Editing a nanobody against a DUF503 domain-containing protein

The target was a DUF503 domain-containing protein from the PVC group of bacteria. The site on it combined a helical surface with neighboring loops and a strand.

Target sequence: MIIGSLSVHLSIPEARSLKDKRAVLRSMKDRARNRMNISVAEVGRQNEWKFAELAFVTVASESKAVQQRLSKLMTFVRSEPRCVVTHMETEMG

Starting nanobody sequence: QLQLVESGGGLVQAGGSMRLSCAASRNIDSYVVGWHRQAPGKQRELVAKIYLDRTLYADSVKGRFTISRDNTKNTVYLQMNSLKVEDTAVYYCAAPDIDSLDDYWGQGTQVTVSS

Backbone model:
């Protein structure tokens, strides 16, 4: 059993309310879950309009599969036009 | 398959200006094209990105750097003004593919700002 995680810090410069931020995050979370076998949650800065911290977790039998999935998640997050990624960190265990 | 080639880096004195170019091997309208930089001993960080008419900037460069593109040349530019020593880094152009999630990067261009 190999567990992988991705921690992401985001800026959402055009958000003008928590509702705006949550719409962006819901879109991202739903698309990620639909495309990949992962779990995702907002884990920090929940009350700030322009910032978010997301955590992704995935599990597979082999480290190669986990590494590939984490790589795709990093690309997915960077492809979101409404967000600036300010920090990303991966772990495997 | 997308190829990205950066150019325009070099040595410049603090307070100076420089323009970087990222030439793509084909049309990039559907990509979120970004400039990233990596200073020695630091993590790679986003500087600016552009998608259609939307531009976003890191706080550290707002008001000093401008990202733009020329659709006729498949080229994205980074105009860097009021350069500081802390802007010294290797600058990379990147374009994640929204559909395939393939991630395309250039080889990087060195920018060195001397005091």
């Amino acid at each position: 059993m190999i567990i992988g995680s991705l921690s992401v810090h985001l800026s959402i410069p055009e958000a003008r309310s928590l509702k705006d931020k949550r719409a962006v995050l819901r879109s991202m979370k739903d698309r990620a879950r639909n495309r990949m076998n992962i779990s995702v949650a907002e884990v920090g800065r929940q009350n700030e309009w322009k910032f978010a911290e997301l955590a992704f977790v995935t599990v597979a039998s082999e480290s190669k599969a986990v590494q590939q999935r984490l790589s795709k998640l990093m690309t997915f997050v960077r492809s979101e036009p409404r967000c600036v990624v300010t920090h990303m960190e991966t772990e495997m265990g | 398959q997308l190829q990205l080639v950066e150019s325009g880096g070099g040595l410049v004195q603090a307070g100076g200006s420089m323009r970087l170019s990222c030439a793509a091997s084909r049309n990039i309208d559907s990509y979120v094209v970004g400039w990233h930089r990596q200073a020695p001993g630091k993590q790679r960080e986003l500087v600016a990105k552009i998608y259609l008419d939307r531009t976003l900037y890191a706080d550290s460069v707002k008001g000093r750097f401008t990202i733009s593109r020329d659709n006729t040349k498949n080229t994205v530019y980074l105009q860097m003004n009021s350069l500081k020593v802390e802007d010294t880094a290797v600058y990379y152009c990147a374009a994640p593919d929204i559909d395939s999630l393939d991630d395309y990067w250039g080889q990087g261009t060195q920018v060195t700002v001397s005091s």

Residues are numbered sequentially along each chain, not by an antibody scheme. All structures and outcomes here were computed by structure prediction, and none was tested experimentally.

In the starting model, the binder's CDR2 lay against target Pro13, Glu14 and the stretch from Glu80 to Val84. CDR3 covered the target's helical surface, around Arg35 and from Lys72 to Ser79. Each step edited the parent, meaning the best design so far.

Step 1, L56Q+Y57N+S100T, came out far behind the starting design in the prediction and could not be placed reliably on the target. Binder Leu56 had nestled among target Pro13, Arg82, Cys83 and Val84. Polar glutamine probably suited that largely nonpolar patch poorly, though the other edits may have contributed.

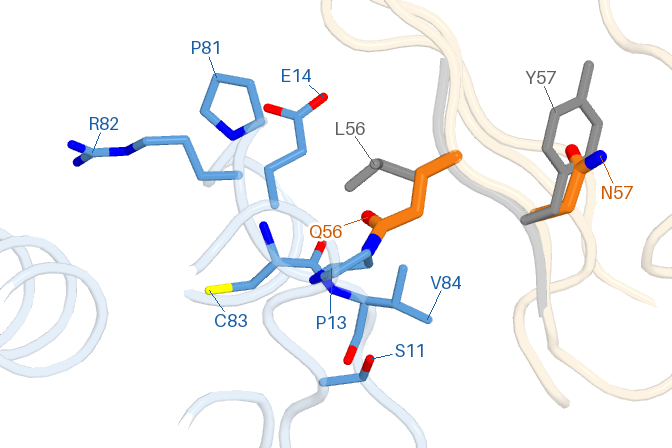
L56Q+Y57N overlaid on the parent's pose near target Pro13 and Val84, with old side chains gray, new ones orange and target residues blue. In every panel, a dashed line is a polar contact in that particular model; the text counts only contacts that most of the models share.

Step 2 tried R54Q+L101N and fell far behind, with no dependable pose. Binder Arg54 had formed a salt bridge with target Glu14, and binder Leu101 had rested against target Arg35, Lys72, Thr75 and Phe76. Removing either the charge or the hydrophobic side chain could explain the drop.

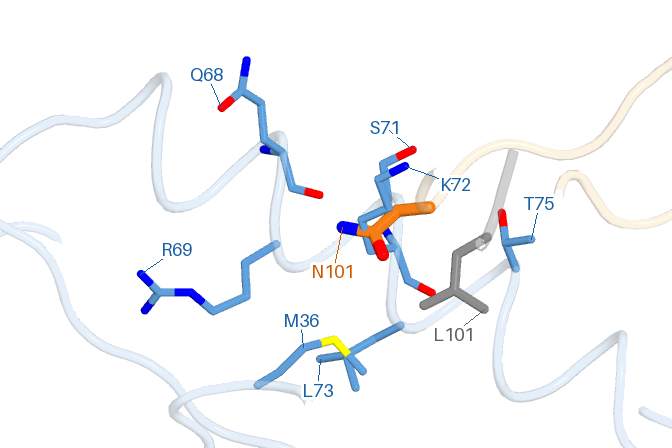
L101N overlaid on the parent's pose near target Lys72 and Thr75.

In step 3, D53E+P96I came out far ahead in the prediction and became the parent. Binder Ile96 kept proline's contacts with target Arg78 and Ser79 and also reached Thr75. Binder Lys49 gained a hydrogen bond to the target's Arg78 backbone, while binder Ser100 and Asp102 lost their bonds to target Lys72. Fuller packing on the helix was a plausible cause, since position 53 made no steady contact, but neither edit was tested alone.

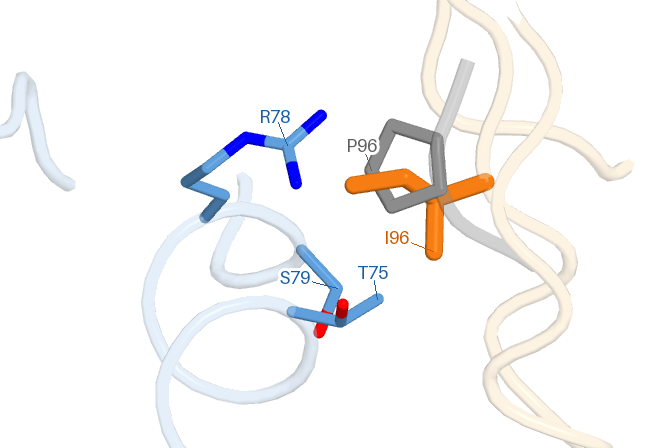
P96I beside target Thr75, Arg78 and Ser79.

Y51P+R54M, in step 4, landed far behind the new parent and left the pose uncertain. Both original residues had leaned on target Pro81. Methionine could not pair with the charge of target Glu14, and proline may have distorted CDR2.

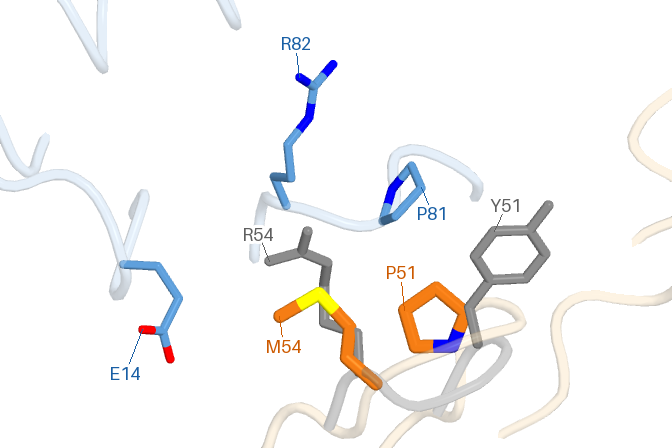
Y51P+R54M beside target Glu14, Pro81 and Arg82.

Step 5, R54Q+I98D+S100Q, also came out far behind, without a trustworthy placement. It again removed the charge facing target Glu14. Binder Ile98 had bonded to target Arg35 through its backbone and binder Ser100 had only grazed that residue, so the part played by their side chains was unclear.

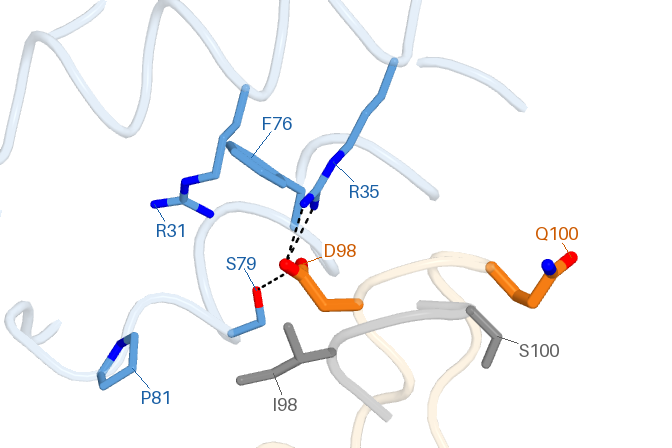
I98D+S100Q near target Arg35, Phe76 and Ser79.

With R54P+L56I+Y57R, step 6 finished far behind in the prediction. Binder Pro54 lost arginine's contacts, including the salt bridge, and binder Ile56 kept only target Arg82 from leucine's patch. Binder Arg57 made no lasting contact, and Val32 left target Ser79. Together the edits appeared to loosen CDR2 from the target's loops.

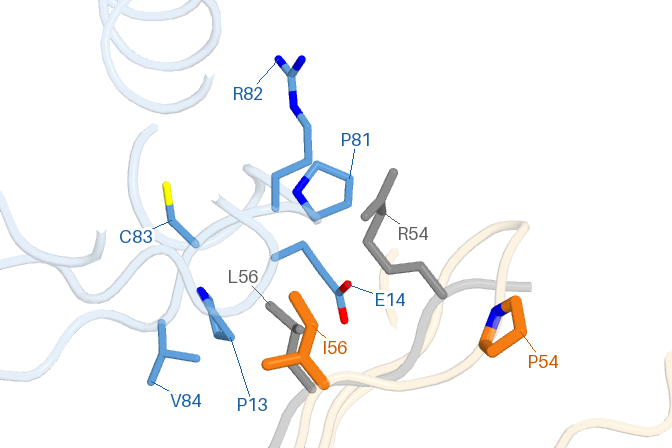
R54P+L56I near target Pro13, Glu14, Arg82 and Val84.

Step 7 made L56E+Y57R, which came out far behind and gave no reliable pose. Binder Tyr57 had only brushed target Val84, so the likelier cost was replacing leucine with a charge beside the target's nonpolar Pro13 and Val84.

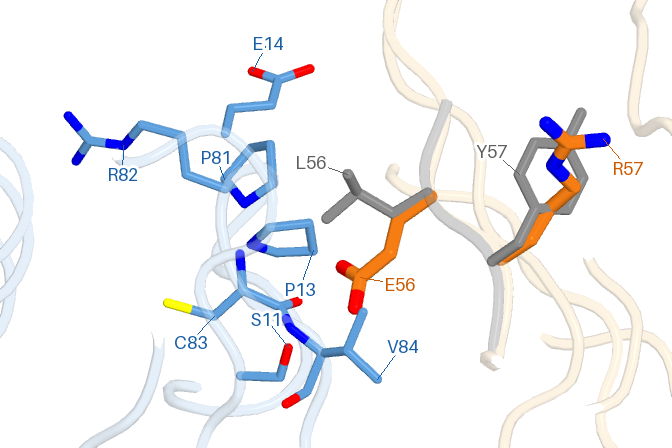
L56E+Y57R overlaid on the parent's pose near target Pro13, Cys83 and Val84.

In step 8, I96Y+I98L+S100T came out behind the parent. Binder Tyr96 touched the same residues as isoleucine, Leu98 reached target Ser79, and binder Thr100 and Asp102 bonded to target Lys72. However, binder Asp103 traded packing on target Thr75 for a hydrogen bond and lost its salt bridge to target Arg78, which may have outweighed the gains.

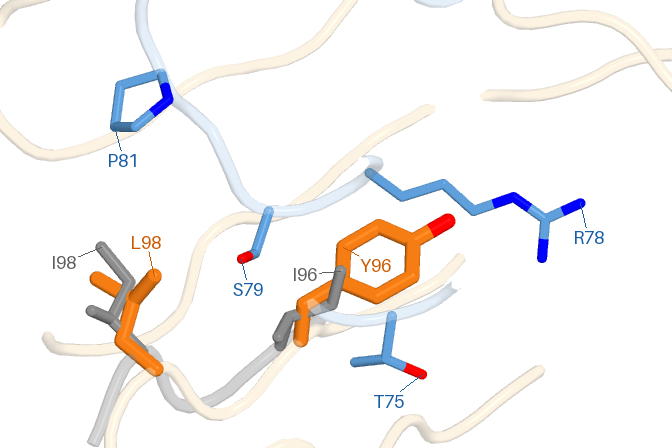
I96Y+I98L beside target Thr75, Arg78 and Ser79.

K49W+D103Q put step 9 far behind, with the binder's position unresolved. Binder Lys49 had hydrogen-bonded to the target backbone at Arg78, Glu80 and Cys83. A lysine's amino group can serve several carbonyl oxygens at once, which tryptophan cannot imitate. Glutamine also removed the charge paired with target Arg78.

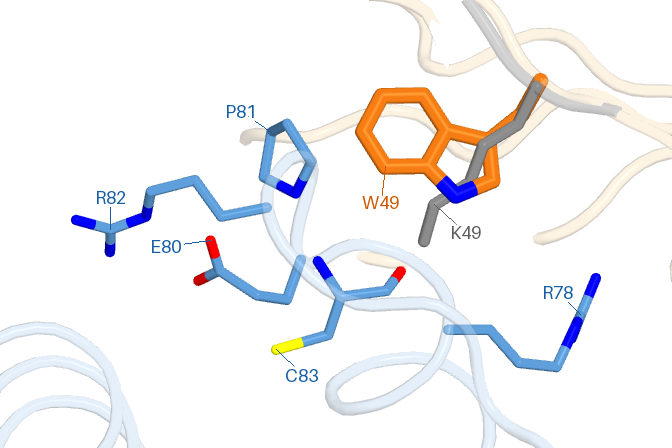
K49W overlaid on the parent's pose near target Arg78, Glu80 and Cys83.

Step 10, K49I+I96W+D103Q, likewise came out far behind with no credible pose. Isoleucine's side chain offered no hydrogen bonds to the target backbone, the charge facing target Arg78 was again missing, and tryptophan may have crowded the helix.

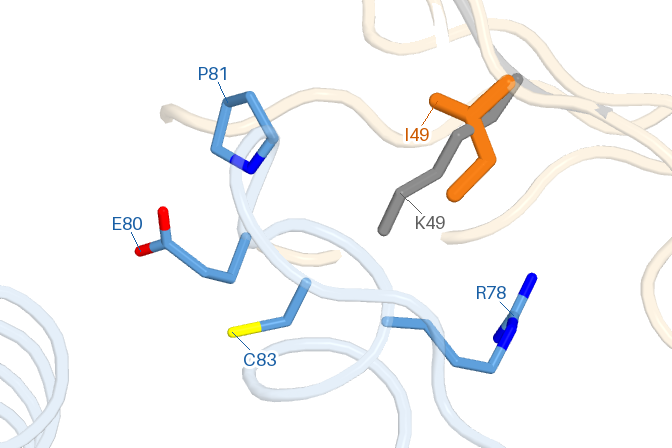
K49I overlaid on the parent's pose near target Arg78, Glu80 and Cys83.

For step 11, the prediction placed V32L+Y51R far behind. Binder Leu32 added contact with target Pro81 and the bonds to target Lys72 returned, but binder Arg51 found no steady partner. The tyrosine had lain against target Pro81, and since aromatic rings pack well on proline, its loss was the likelier cause.

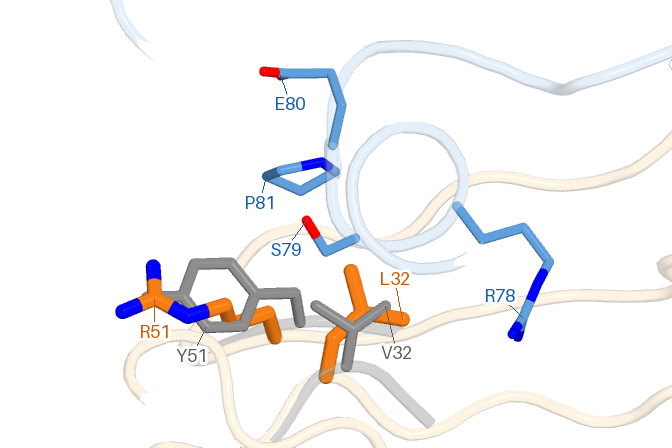
V32L+Y51R beside target Ser79 and Pro81.

Step 12, D29G+Y31L+T55I, came out ahead in the prediction and was carried forward with D53E+P96I. Binder positions 29 and 31 had no steady target contact before or after, and Ile55 only skimmed target Glu14. The contacts did not explain the gain.

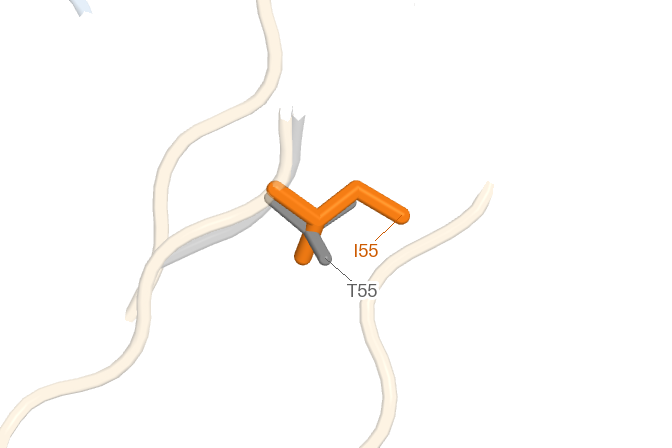
T55I, with no target residue close enough to be drawn.

In step 13, V32Q+L56Y fell far behind this parent. Binder Gln32 gained a hydrogen bond to the target's Arg78 backbone, but binder Tyr56 held only target Pro13 and Val84, giving up Glu14, Arg82 and Cys83. Binder Leu46 and Leu101 lost packing on target Val84 and Thr75, respectively, and binder Lys49 lost its bond to target Arg78. The larger side chains may have wedged the surfaces apart.

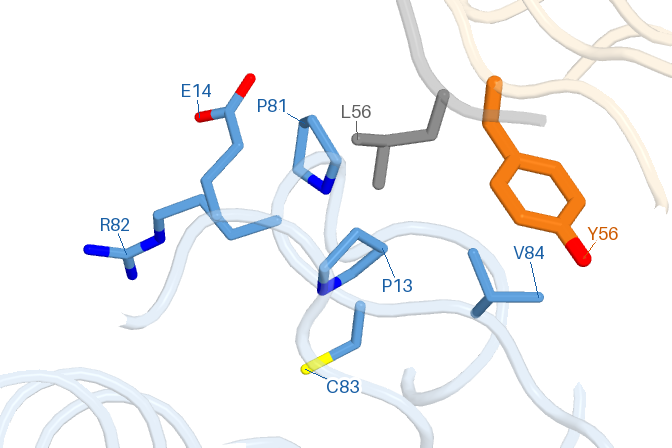
L56Y near target Pro13, Arg82, Cys83 and Val84.

Step 14 introduced Y57V+S100R+D103F and came out far behind, lacking a reliable pose. Phenylalanine could not replace binder Asp103's salt bridge to target Arg78, and the new arginine may have been repelled by target Arg35 and Lys72.

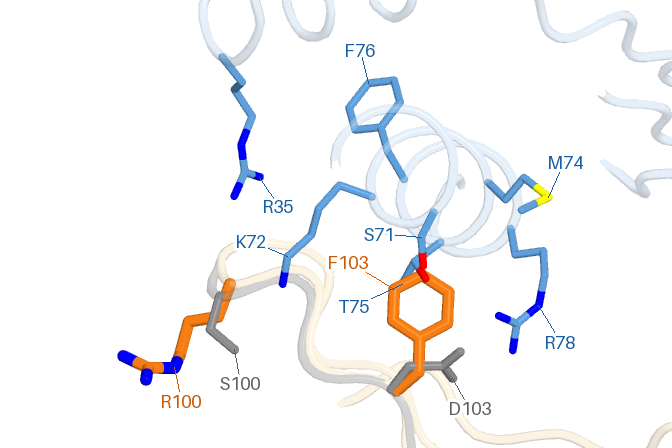
S100R+D103F overlaid on the parent's pose near target Arg35, Lys72 and Arg78.

R54K+Y57N+A94P left step 15 behind in the prediction. Binder Lys54 preserved the salt bridge to target Glu14 and the packing on Pro81 and Arg82. Binder Asn57 lost a faint touch on target Val84, while binder Pro94, like alanine, hardly reached target Arg78. These small changes gave no clear explanation.

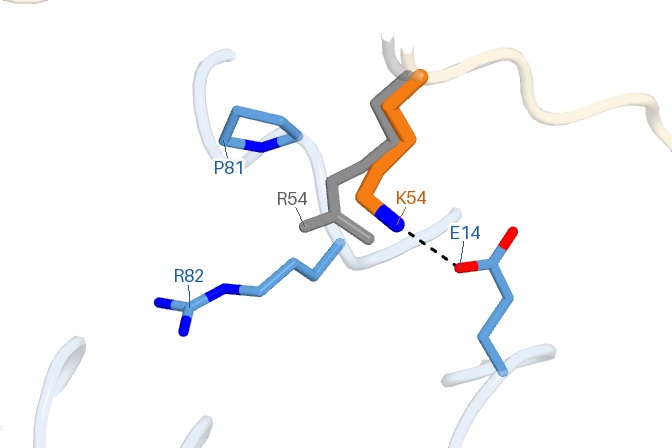
R54K beside target Glu14, Pro81 and Arg82.

Step 16, R54K+D99I+S100G, also came out behind. Lysine again kept arginine's partners, binder Ile99 retained the backbone bond to target Arg35, and the backbones of binder Gly100 and Leu101 bonded to target Lys72. The shared R54K edit suggested that arginine's broad, flat tip fitted better, although no variant isolated it.

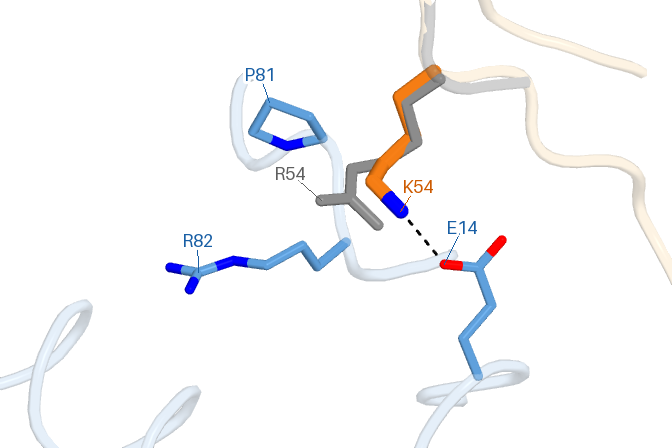
R54K with target Glu14, Pro81 and Arg82 drawn nearby.

In step 17, K49E+Y51V+D99T ended far behind, and no pose could be trusted. Glutamate put a negative charge where lysine had met the target's backbone oxygens, probably a poor match. Valine also removed the ring that had covered target Pro81.

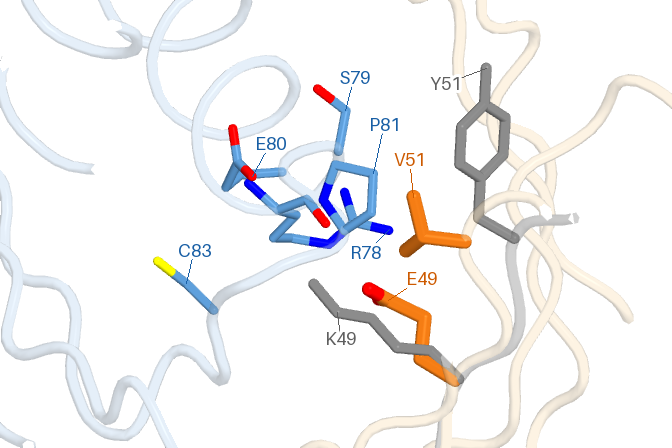
K49E+Y51V overlaid on the parent's pose near target Glu80, Pro81 and Cys83.

Step 18, V32M+L101V, came out about level with the parent and was not kept. Binder Met32 added target Pro81 to its contacts. Binder Val101 stayed on target Thr75 and Phe76 while exchanging Arg35 for Lys72. Binder Asp102 and Asp103 gained bonds to target Lys72 and Thr75, but binder Ile98 lost its bond to target Arg35. Gains and losses seemed to cancel.

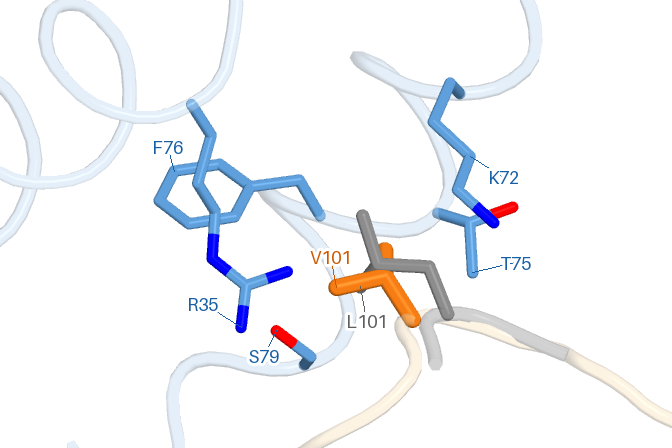
L101V near target Arg35, Lys72, Thr75 and Phe76.

With V32L+K49E+L101D, step 19 came out far behind in the prediction, in a different pose. Binder Glu49 now met target Ser27 and Arg82, binder Asp101 paired with target Arg26, and binder Leu32 lightly touched target Ala23 and Ser27. The acidic side chains probably could not support the original arrangement, and the new salt bridges did not compensate.

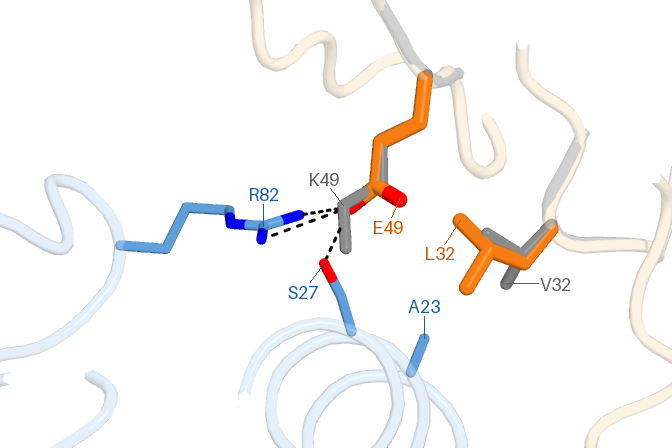
V32L+K49E near target Ala23, Ser27 and Arg82, with the parent overlaid on the new pose.

The best design was the parent from step 12, carrying D29G+Y31L+D53E+T55I+P96I. It came out far ahead of the start, with a confidently predicted interface.

Final sequence: QLQLVESGGGLVQAGGSMRLSCAASRNIGSLVVGWHRQAPGKQRELVAKIYLERILYADSVKGRFTISRDNTKNTVYLQMNSLKVEDTAVYYCAAIDIDSLDDYWGQGTQVTVSS

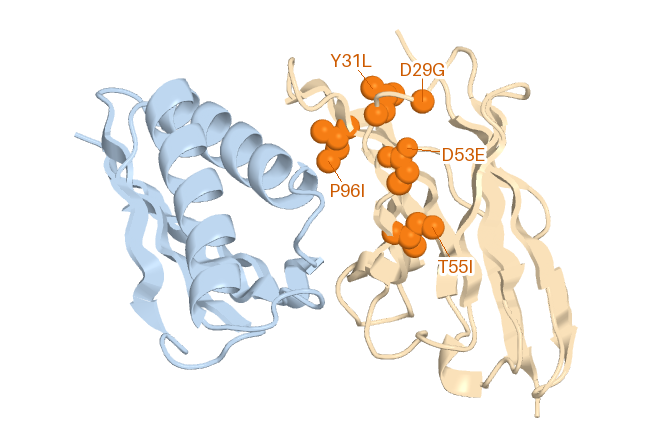
The final complex, with the target pale blue, the binder pale orange and side chains that differ from the start as orange spheres.

Against the target's loops, the predictions favored a binder with Lys49 to hydrogen-bond to the backbone and Tyr51 to cover target Pro81. They also favored binder Arg54 opposite target Glu14, and binder Leu56 in the patch between target Pro13 and Val84. On the helical side they favored Ile96, a hydrophobic residue at binder position 101 against target Thr75 and Phe76, and binder Asp103 paired with target Arg78. Binder Val32, Leu46 and Trp105 supplied further packing, while positions 98 and 99 held target Arg35 through their backbones.

The predictions disfavored designs that replaced binder Lys49, Tyr51 or Leu56, removed the charge at 54 or 103, or made 101 polar. Extra bonds to target Lys72 never sufficed to put a variant ahead. Because every step combined edits, these preferences for individual positions remained inferences.